Researcher: The target is an enterochelin esterase from Chitinophaga, possibly just one domain of it, and the binder is a nanobody.

Target sequence: MVRNDFVYAPQLDREVVLDIYQYSDLPRVLLLVNDGQELRKMQISSLLDNIQLPVVIVGIHAGPRRLQEYGVAGHPDFQGNGAEADRYAAFITNTLLPLYPQWKHLRLGIAGFSLGGLSALDIVWRHADLFSFAGVCSGSLWWRDVPLGPGYSDEQHRIIHRIIAEDEFKPGLQFFFECGTEDETADRNGNGVIDAIDDTQDLIKILASKGYSDITYYEIPGGRHDMATWEVALQRMLRLPYFAGG

Starting nanobody: QVQLQESGGGLVQAGGSLRLSCAASGNISSILAMGWYRQAPGKERELVASIYSNGRTNYADSVKGRFTISRDNAKNTVYLQMNSLKPEDTAVYYCAASAIRILEPGVLPVGLATYWGQGTQVTVSS

Here is the predicted structure of the unmutated complex.
Amino acid sequence: MVRNDFVYAPQLDREVVLDIYQYSDLPRVLLLVNDGQELRKMQISSLLDNIQLPVVIVGIHAGPRRLQEYGVAGHPDFQGNGAEADRYAAFITNTLLPLYPQWKHLRLGIAGFSLGGLSALDIVWRHADLFSFAGVCSGSLWWRDVPLGPGYSDEQHRIIHRIIAEDEFKPGLQFFFECGTEDETADRNGNGVIDAIDDTQDLIKILASKGYSDITYYEIPGGRHDMATWEVALQRMLRLPYFAGG
Amino acid sequence: QVQLQESGGGLVQAGGSLRLSCAASGNISSILAMGWYRQAPGKERELVASIYSNGRTNYADSVKGRFTISRDNAKNTVYLQMNSLKPEDTAVYYCAASAIRILEPGVLPVGLATYWGQGTQVTVSS
């Protein structure tokens, strides 16, 4: 069953549209999905109904300030984007989740696409006491506080890579990463691998070196920075053991 | 931790054959894929062949039909049978393994190989 809720978010000073997908009477997982307006266009309802996944999916619609509300909390990019990312995280933790106490016992994850993927990863990492899963499709992992040029290096200026590399190990986290092979063809270091793939694989190596063993990577041949690719990625993500109730 | 030990390299004439072995030890239950990579002097390390825990194999185009990757689960050893060798196959050959779950497995990307052997030299004389 799919239903719509409307929630005033004091942290965002706006109304937030929620699409709630639930086809199992005995859910074990709550998955928040950024860019709920894009998720609405996908055909996930038939998948969820057919396989009766023990999951509640909440598509959180982005607002007009999406470029400010997504990102890495406390770390705007070099253009000042993402300056409200802490407010979006606070909306989730202090307003959204308390409105649904019937779900408080569920395992909790966040997924997203592009900038919404970066935001999902940041929120999960920053709130690892609440969340156990991050789904990152075509994540904007390039997120940097220095513009490209002579003073830039991948090693120092990719904000989320640095934060995760420097932070303590956080137990109980599982990760899903997806990249399309035709996903924005830029190649900053000239190594023949597109930035989306390089940035993602670099982060996976950081996570693996910290001791995370529940990391899944999906590289989609011919996949692009688009909803059709992300629908494929999401359907495969939902088949992971994390969502089977185990 | 996983340790990988290659063996079987050496000098061979063009048209000849070699079989490389890679023995895995340590926490081998964490390994989800293994592969062979090679690096010629001055060149980047490139995939040669990979084998996943479900038995699926993948090959670089330059070696298809000449090289075969296989696994002996009882010995925790992966083999690379190299036939019809060419001077262009001259390289250090590295065994690698990954603990990353890779969906819809194609080749094993270099960036996701989490364990590496020390390498074994293969030299093909003309």

Where does it sit?

Modeller: Along a target strand running from Ile215 to Glu219, and against a helix carrying Gln201, Ile204, Lys205 and Ala208. The nanobody reaches both with its CDR3 loop, which I number sequentially along the chain, without an antibody scheme. Every structure and binding effect I describe is computed, not measured.

Researcher: The first variant has L103I and L112A. The binder's Leu103 lies against the target's Thr216, Tyr218 and Arg236 and shares a backbone hydrogen bond with Tyr217, while Leu112 rests on Gln201, Ile204 and Tyr217. Would I regret ordering it?

Modeller: Probably; predicted binding gets far worse, and no reliable pose emerges. Isoleucine branches closer to the backbone and alanine leaves most of leucine's space empty, so either could spoil the fit. The starting design remains our reference, the best so far.

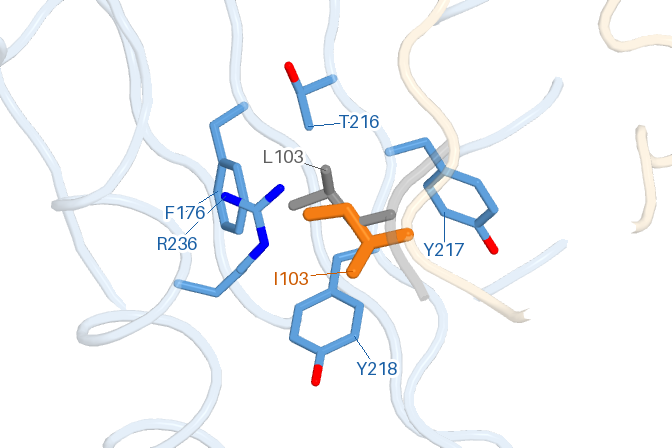
L103I near the target's Thr216, Tyr217, Tyr218 and Arg236, with the old side chain gray, the new one orange and target residues blue. These views use one predicted model apiece and draw its polar contacts as dashes; the text goes by what most predictions agree on, which may be fewer bonds.

Researcher: The binder's Gly111 just grazes the target's Gln201 and Lys205. Does G111Y push affinity up or down?

Modeller: Far down, in the prediction, and the binder can't be placed with confidence. There may be no room for a ring so near the helix, or the loop may need backbone angles that glycine adopts most easily.

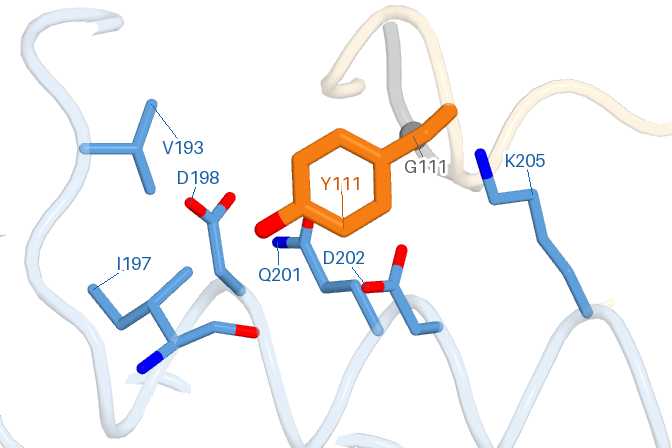
G111Y laid onto the reference pose, near the target's Asp198, Gln201, Asp202 and Lys205.

Researcher: What happens when the binder carries G111N and L112A, changing that glycine and the leucine beside the target's Ile204 and Tyr217?

Modeller: Predicted binding deteriorates sharply, with no dependable pose. Asparagine may crowd the helix, or alanine may give up too much hydrophobic surface. The pair can't tell us which.

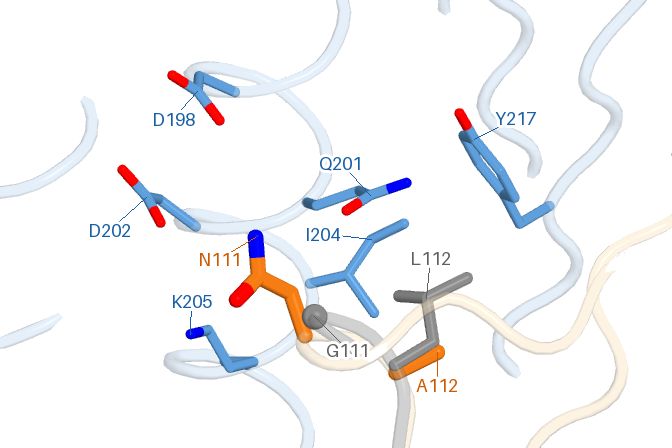
G111N and L112A laid onto the reference pose, near the target's Gln201, Ile204, Lys205 and Tyr217.

Researcher: The binder's Ile100 nestles against the target's Ile204 and Ile215, and Ala113 has no lasting contact. Do I100L and A113L make it bind better?

Modeller: No, it is predicted to bind far worse, and its position becomes uncertain. Leucine is as oily as isoleucine but differently shaped, which could matter on that patch. Extra bulk at 113 could equally disturb the loop.

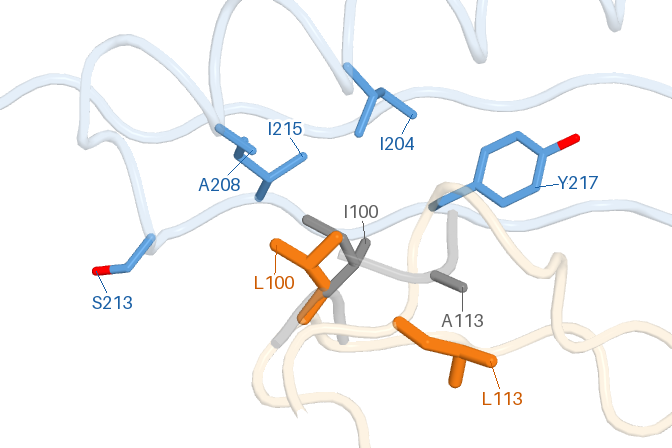
I100L and A113L near the target's Ile204, Ala208, Ile215 and Tyr217.

Researcher: The binder's Val107 makes no consistent contact, and Thr114 brushes the target's Ala208. What's your best estimate for V107H with T114N: does it strengthen, weaken or preserve binding?

Modeller: Strengthens, by this estimate, so both swaps enter the reference. His107 still stays off the target, and Asn114 only brushes Ala208. Elsewhere, the binder's Ile102 now meets Tyr217, Pro105 meets Pro221 and Pro109 meets Gln201, while Glu104 loses its close fit with Tyr218. That suggests the loop settles differently, though neither swap can be credited alone.

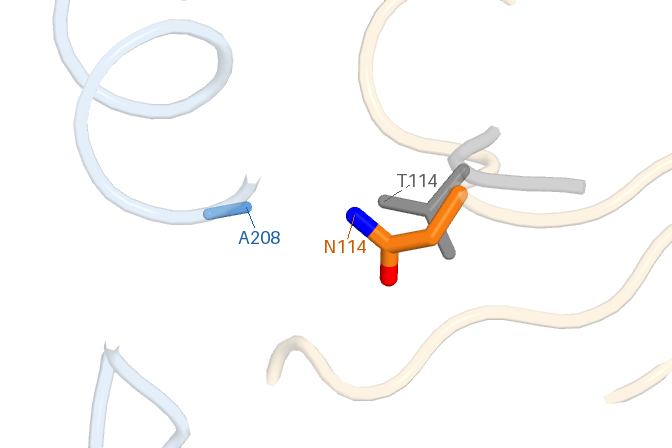
T114N beside the target's Ala208.

Researcher: So the binder's Pro109 now leans on the target's Gln201. What's P109L likely to do?

Modeller: Likely diminish binding greatly, and the prediction offers no trustworthy pose. Proline's ring restricts the backbone, which may hold this stretch in shape. Leucine is hydrophobic too, but supplies no such restraint.

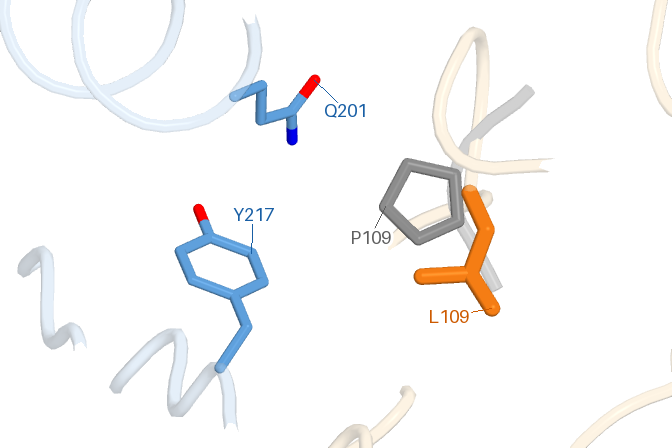
P109L near the target's Gln201 and Tyr217.

Researcher: In the reference, the binder's Ile102 touches the target's Tyr217, and Gly111 skims Lys205. Would I regret ordering I102W with G111I?

Modeller: Probably; modelled binding is much worse, with no convincing placement. Both swaps add bulk. Isoleucine at 111 fits the suspicion that this spot needs glycine, but tryptophan could also be responsible.

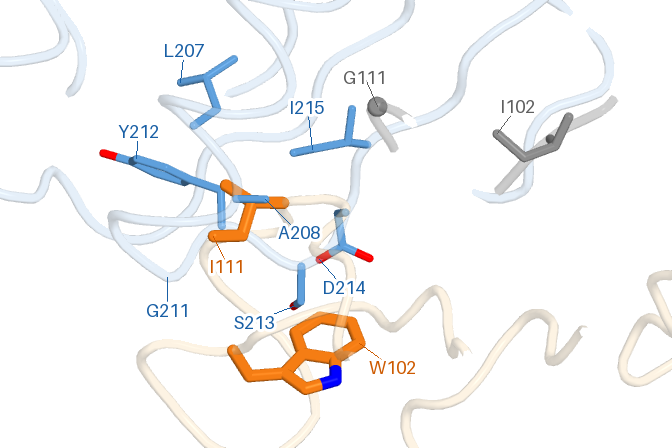
I102W and G111I laid onto the reference pose, near the target's Leu207, Ala208, Ser213 and Ile215.

Researcher: The binder's Asn114 has only that light touch on the target's Ala208. Does N114P move affinity up or down?

Modeller: Down by a large margin, as computed. Pro114 has no regular contact, and the binder's Pro105 comes away from the target's Pro221. So faint a touch on Ala208 hardly explains the drop. More likely, proline's rigid backbone and missing amide hydrogen distort the base of the loop.

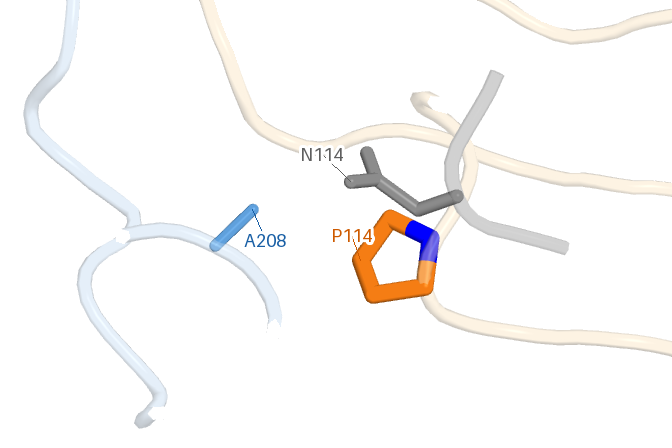
N114P beside the target's Ala208.

Researcher: What happens to binding with I100T alone, where the binder's isoleucine covers the target's Ile204 and Ile215?

Modeller: It is predicted to deteriorate. Thr100 still reaches both, though the binder's Ile102 loses Tyr217. Threonine keeps the branching but is smaller and carries a hydroxyl, which presumably suits two oily partners less well. A contact can survive while its quality falls.

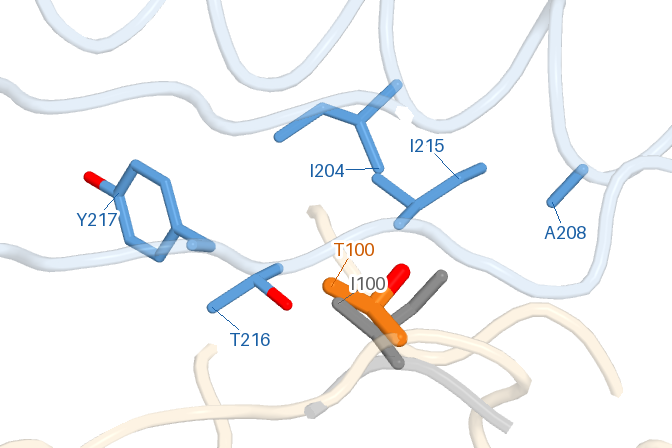
I100T near the target's Ile204, Ala208, Ile215 and Tyr217.

Researcher: Next are A99Y and I100Y. The binder's Ala99 only just reaches the target's Ser213, and Ile100 sits on those two isoleucines. Does this bind better?

Modeller: No, far worse in the prediction, which settles on no clear pose. Two adjacent rings may be too much for the space between helix and strand, though I can't separate their effects.

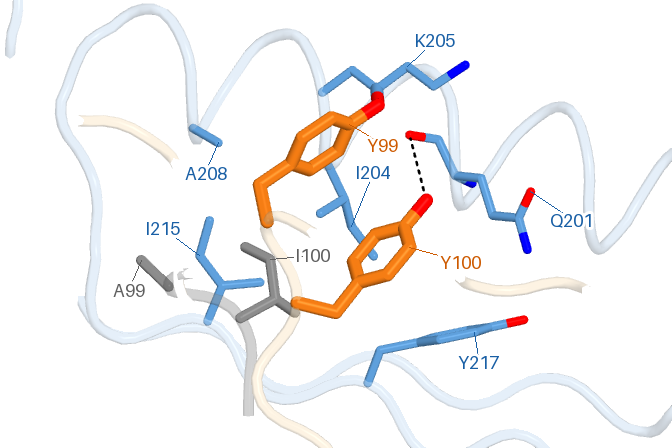
A99Y and I100Y near the target's Ile204, Lys205, Ala208 and Ile215.

Researcher: Now G111Y on the current reference, where the binder's glycine skims only the target's Lys205. Does it strengthen, weaken or preserve binding?

Modeller: Weakens it greatly, by this estimate, again without a credible pose. The same swap fares badly in both backgrounds, which supports a need for glycine's small size or flexibility.

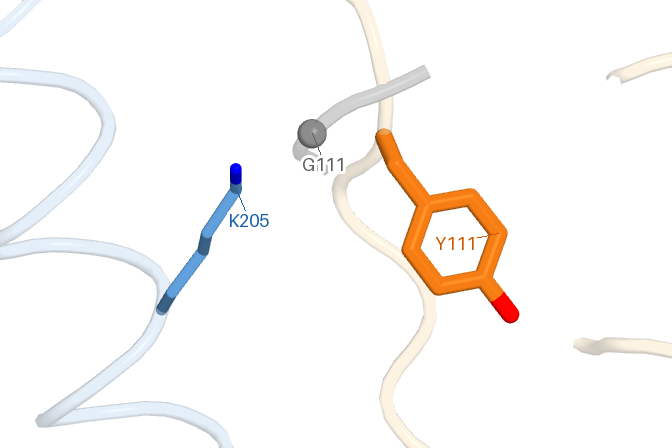
G111Y beside the target's Lys205.

Researcher: The binder's Arg101 forms backbone hydrogen bonds with the target's Ile215 and Tyr217 and lies against Thr216. Ala99 grazes Ser213. What are A99R and R101M likely to do?

Modeller: Likely diminish binding a great deal, going by the prediction. Yet Met101 keeps those bonds and the Thr216 contact, and Arg99 still grazes Ser213. Only the binder's Ile102 slips off Tyr217, so the contacts explain little. Moving the positive charge or crowding position 99 might matter.

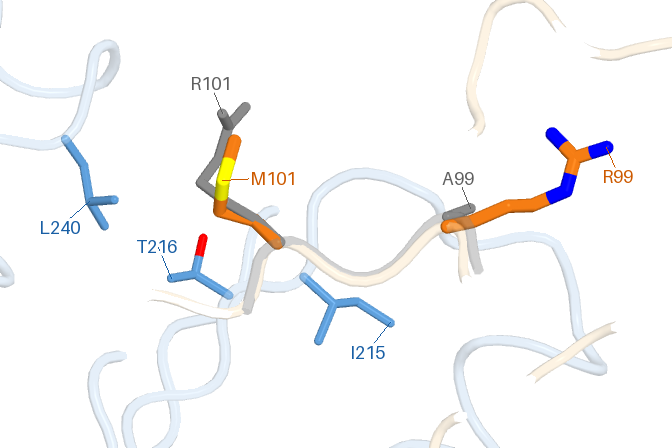
A99R and R101M near the target's Ile215, Thr216 and Leu240.

Researcher: Would I regret R101S with L112N? They replace that strand-pairing arginine and the leucine against the target's Gln201, Ile204 and Tyr217.

Modeller: Probably; predicted binding falls steeply and the pose is unresolved. Serine has little length to lay over Thr216, and asparagine brings a polar amide to a largely hydrophobic spot. Either could account for it.

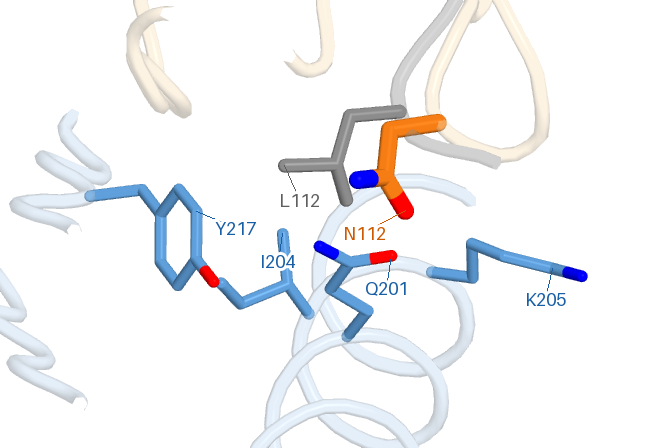
L112N laid onto the reference pose, near the target's Gln201, Ile204, Lys205 and Tyr217.

Researcher: The binder's Tyr52, in CDR2, has no persistent contact with the target. Does Y52F push affinity up or down?

Modeller: Up, in the prediction, and it joins His107 and Asn114 in the reference. Phe52 doesn't engage the target either, and the binder's Ile102 loses Tyr217, so contacts don't explain the gain. Removing the hydroxyl might alter how the nanobody supports CDR3. The Ile102 contact seems dispensable, which makes it a poor explanation for the earlier drops.

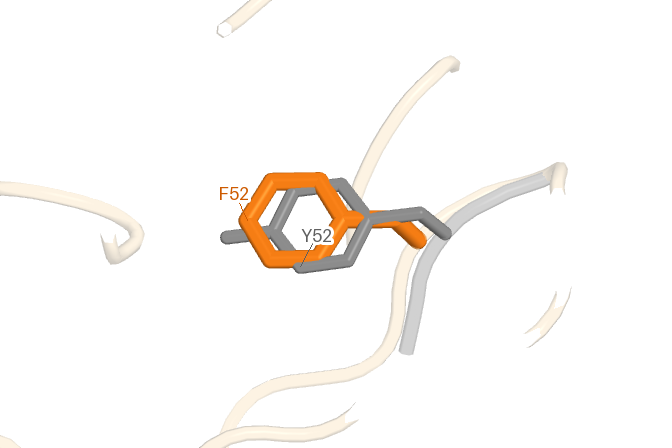
Y52F, with no target residue close enough to be drawn.

Researcher: The binder's Glu104 began with a salt bridge to the target's Arg236, but now only brushes Tyr218. What happens with E104N?

Modeller: Binding is predicted to deteriorate. Asn104 gains a hydrogen bond to the backbone of the target's Glu219, while the binder's Pro105 loses Pro221. The new bond apparently doesn't repay that shift, or perhaps the loss of negative charge near Arg236.

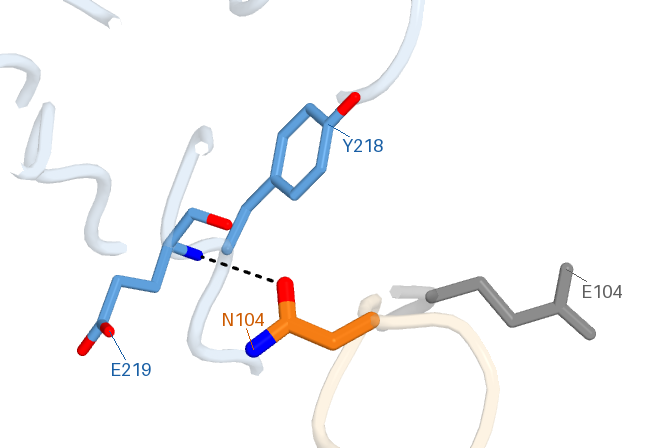
E104N near the target's Tyr218 and Glu219.

Researcher: The binder's Ile100 still rests on the target's Ile204 and Ile215, and Pro109 on Gln201. Do I100L and P109T improve binding?

Modeller: No, modelled binding is far worse, with no pose to rely on. Both positions have already suffered from single swaps, so a changed shape at 100 and a looser backbone at 109 are each plausible causes.

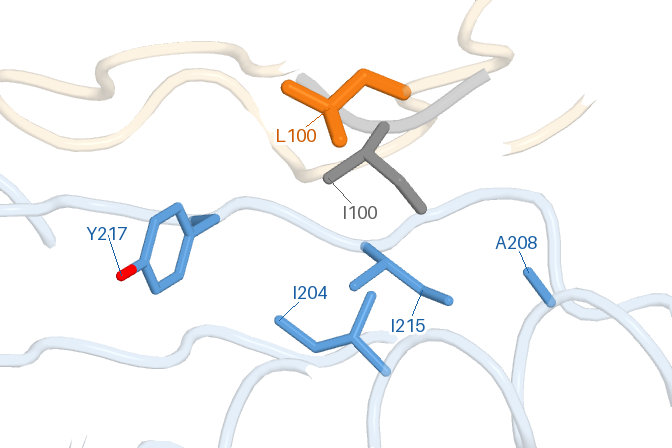
I100L laid onto the reference pose, near the target's Ile204, Ala208, Ile215 and Tyr217.

Researcher: Which design comes out best overall?

Modeller: The one carrying Y52F, V107H and T114N. It is predicted to bind far better than the start, with moderate confidence in the interface.

Final nanobody: QVQLQESGGGLVQAGGSLRLSCAASGNISSILAMGWYRQAPGKERELVASIFSNGRTNYADSVKGRFTISRDNAKNTVYLQMNSLKPEDTAVYYCAASAIRILEPGHLPVGLANYWGQGTQVTVSS

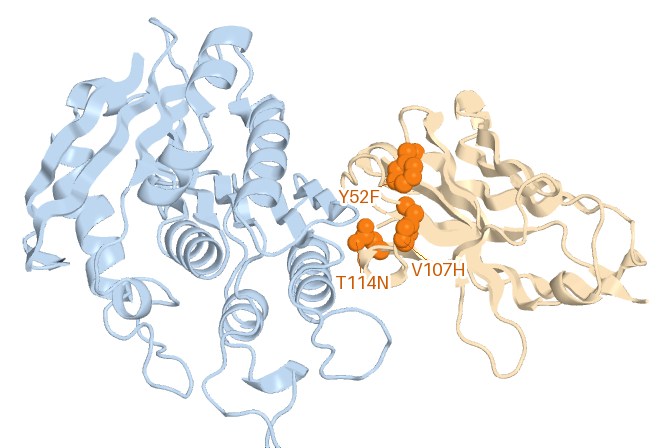
The whole final complex, with the target pale blue, the binder pale orange and side chains that differ from the start as orange spheres.

Researcher: What does this target want from a binder?

Modeller: The predictions favor a loop that pairs with the target's strand and covers the hydrophobic patch beside it. The binder's Arg101 makes backbone hydrogen bonds with Ile215 and Tyr217, and Leu103 with Tyr217. Arg101 also hydrogen-bonds to Thr216, while Leu103 lies across Thr216, Tyr218 and Arg236. Ile100 covers Ile204 and Ile215, and Leu112 meets Gln201, Ile204 and Tyr217. Aliphatic side chains seem to suit 100, 103 and 112, and a long one 101, although among these only position 100 has a swap of its own.

Around that core, they favor Pro105 against the target's Pro221, Pro109 against Gln201, glycine at 111 and glutamate over asparagine at 104. They argue against bulk at 111, a small polar residue at 100 and proline at 114. The predicted gains come from positions with little or no target contact, so the favored approach is to keep the contacting side chains and vary their surroundings.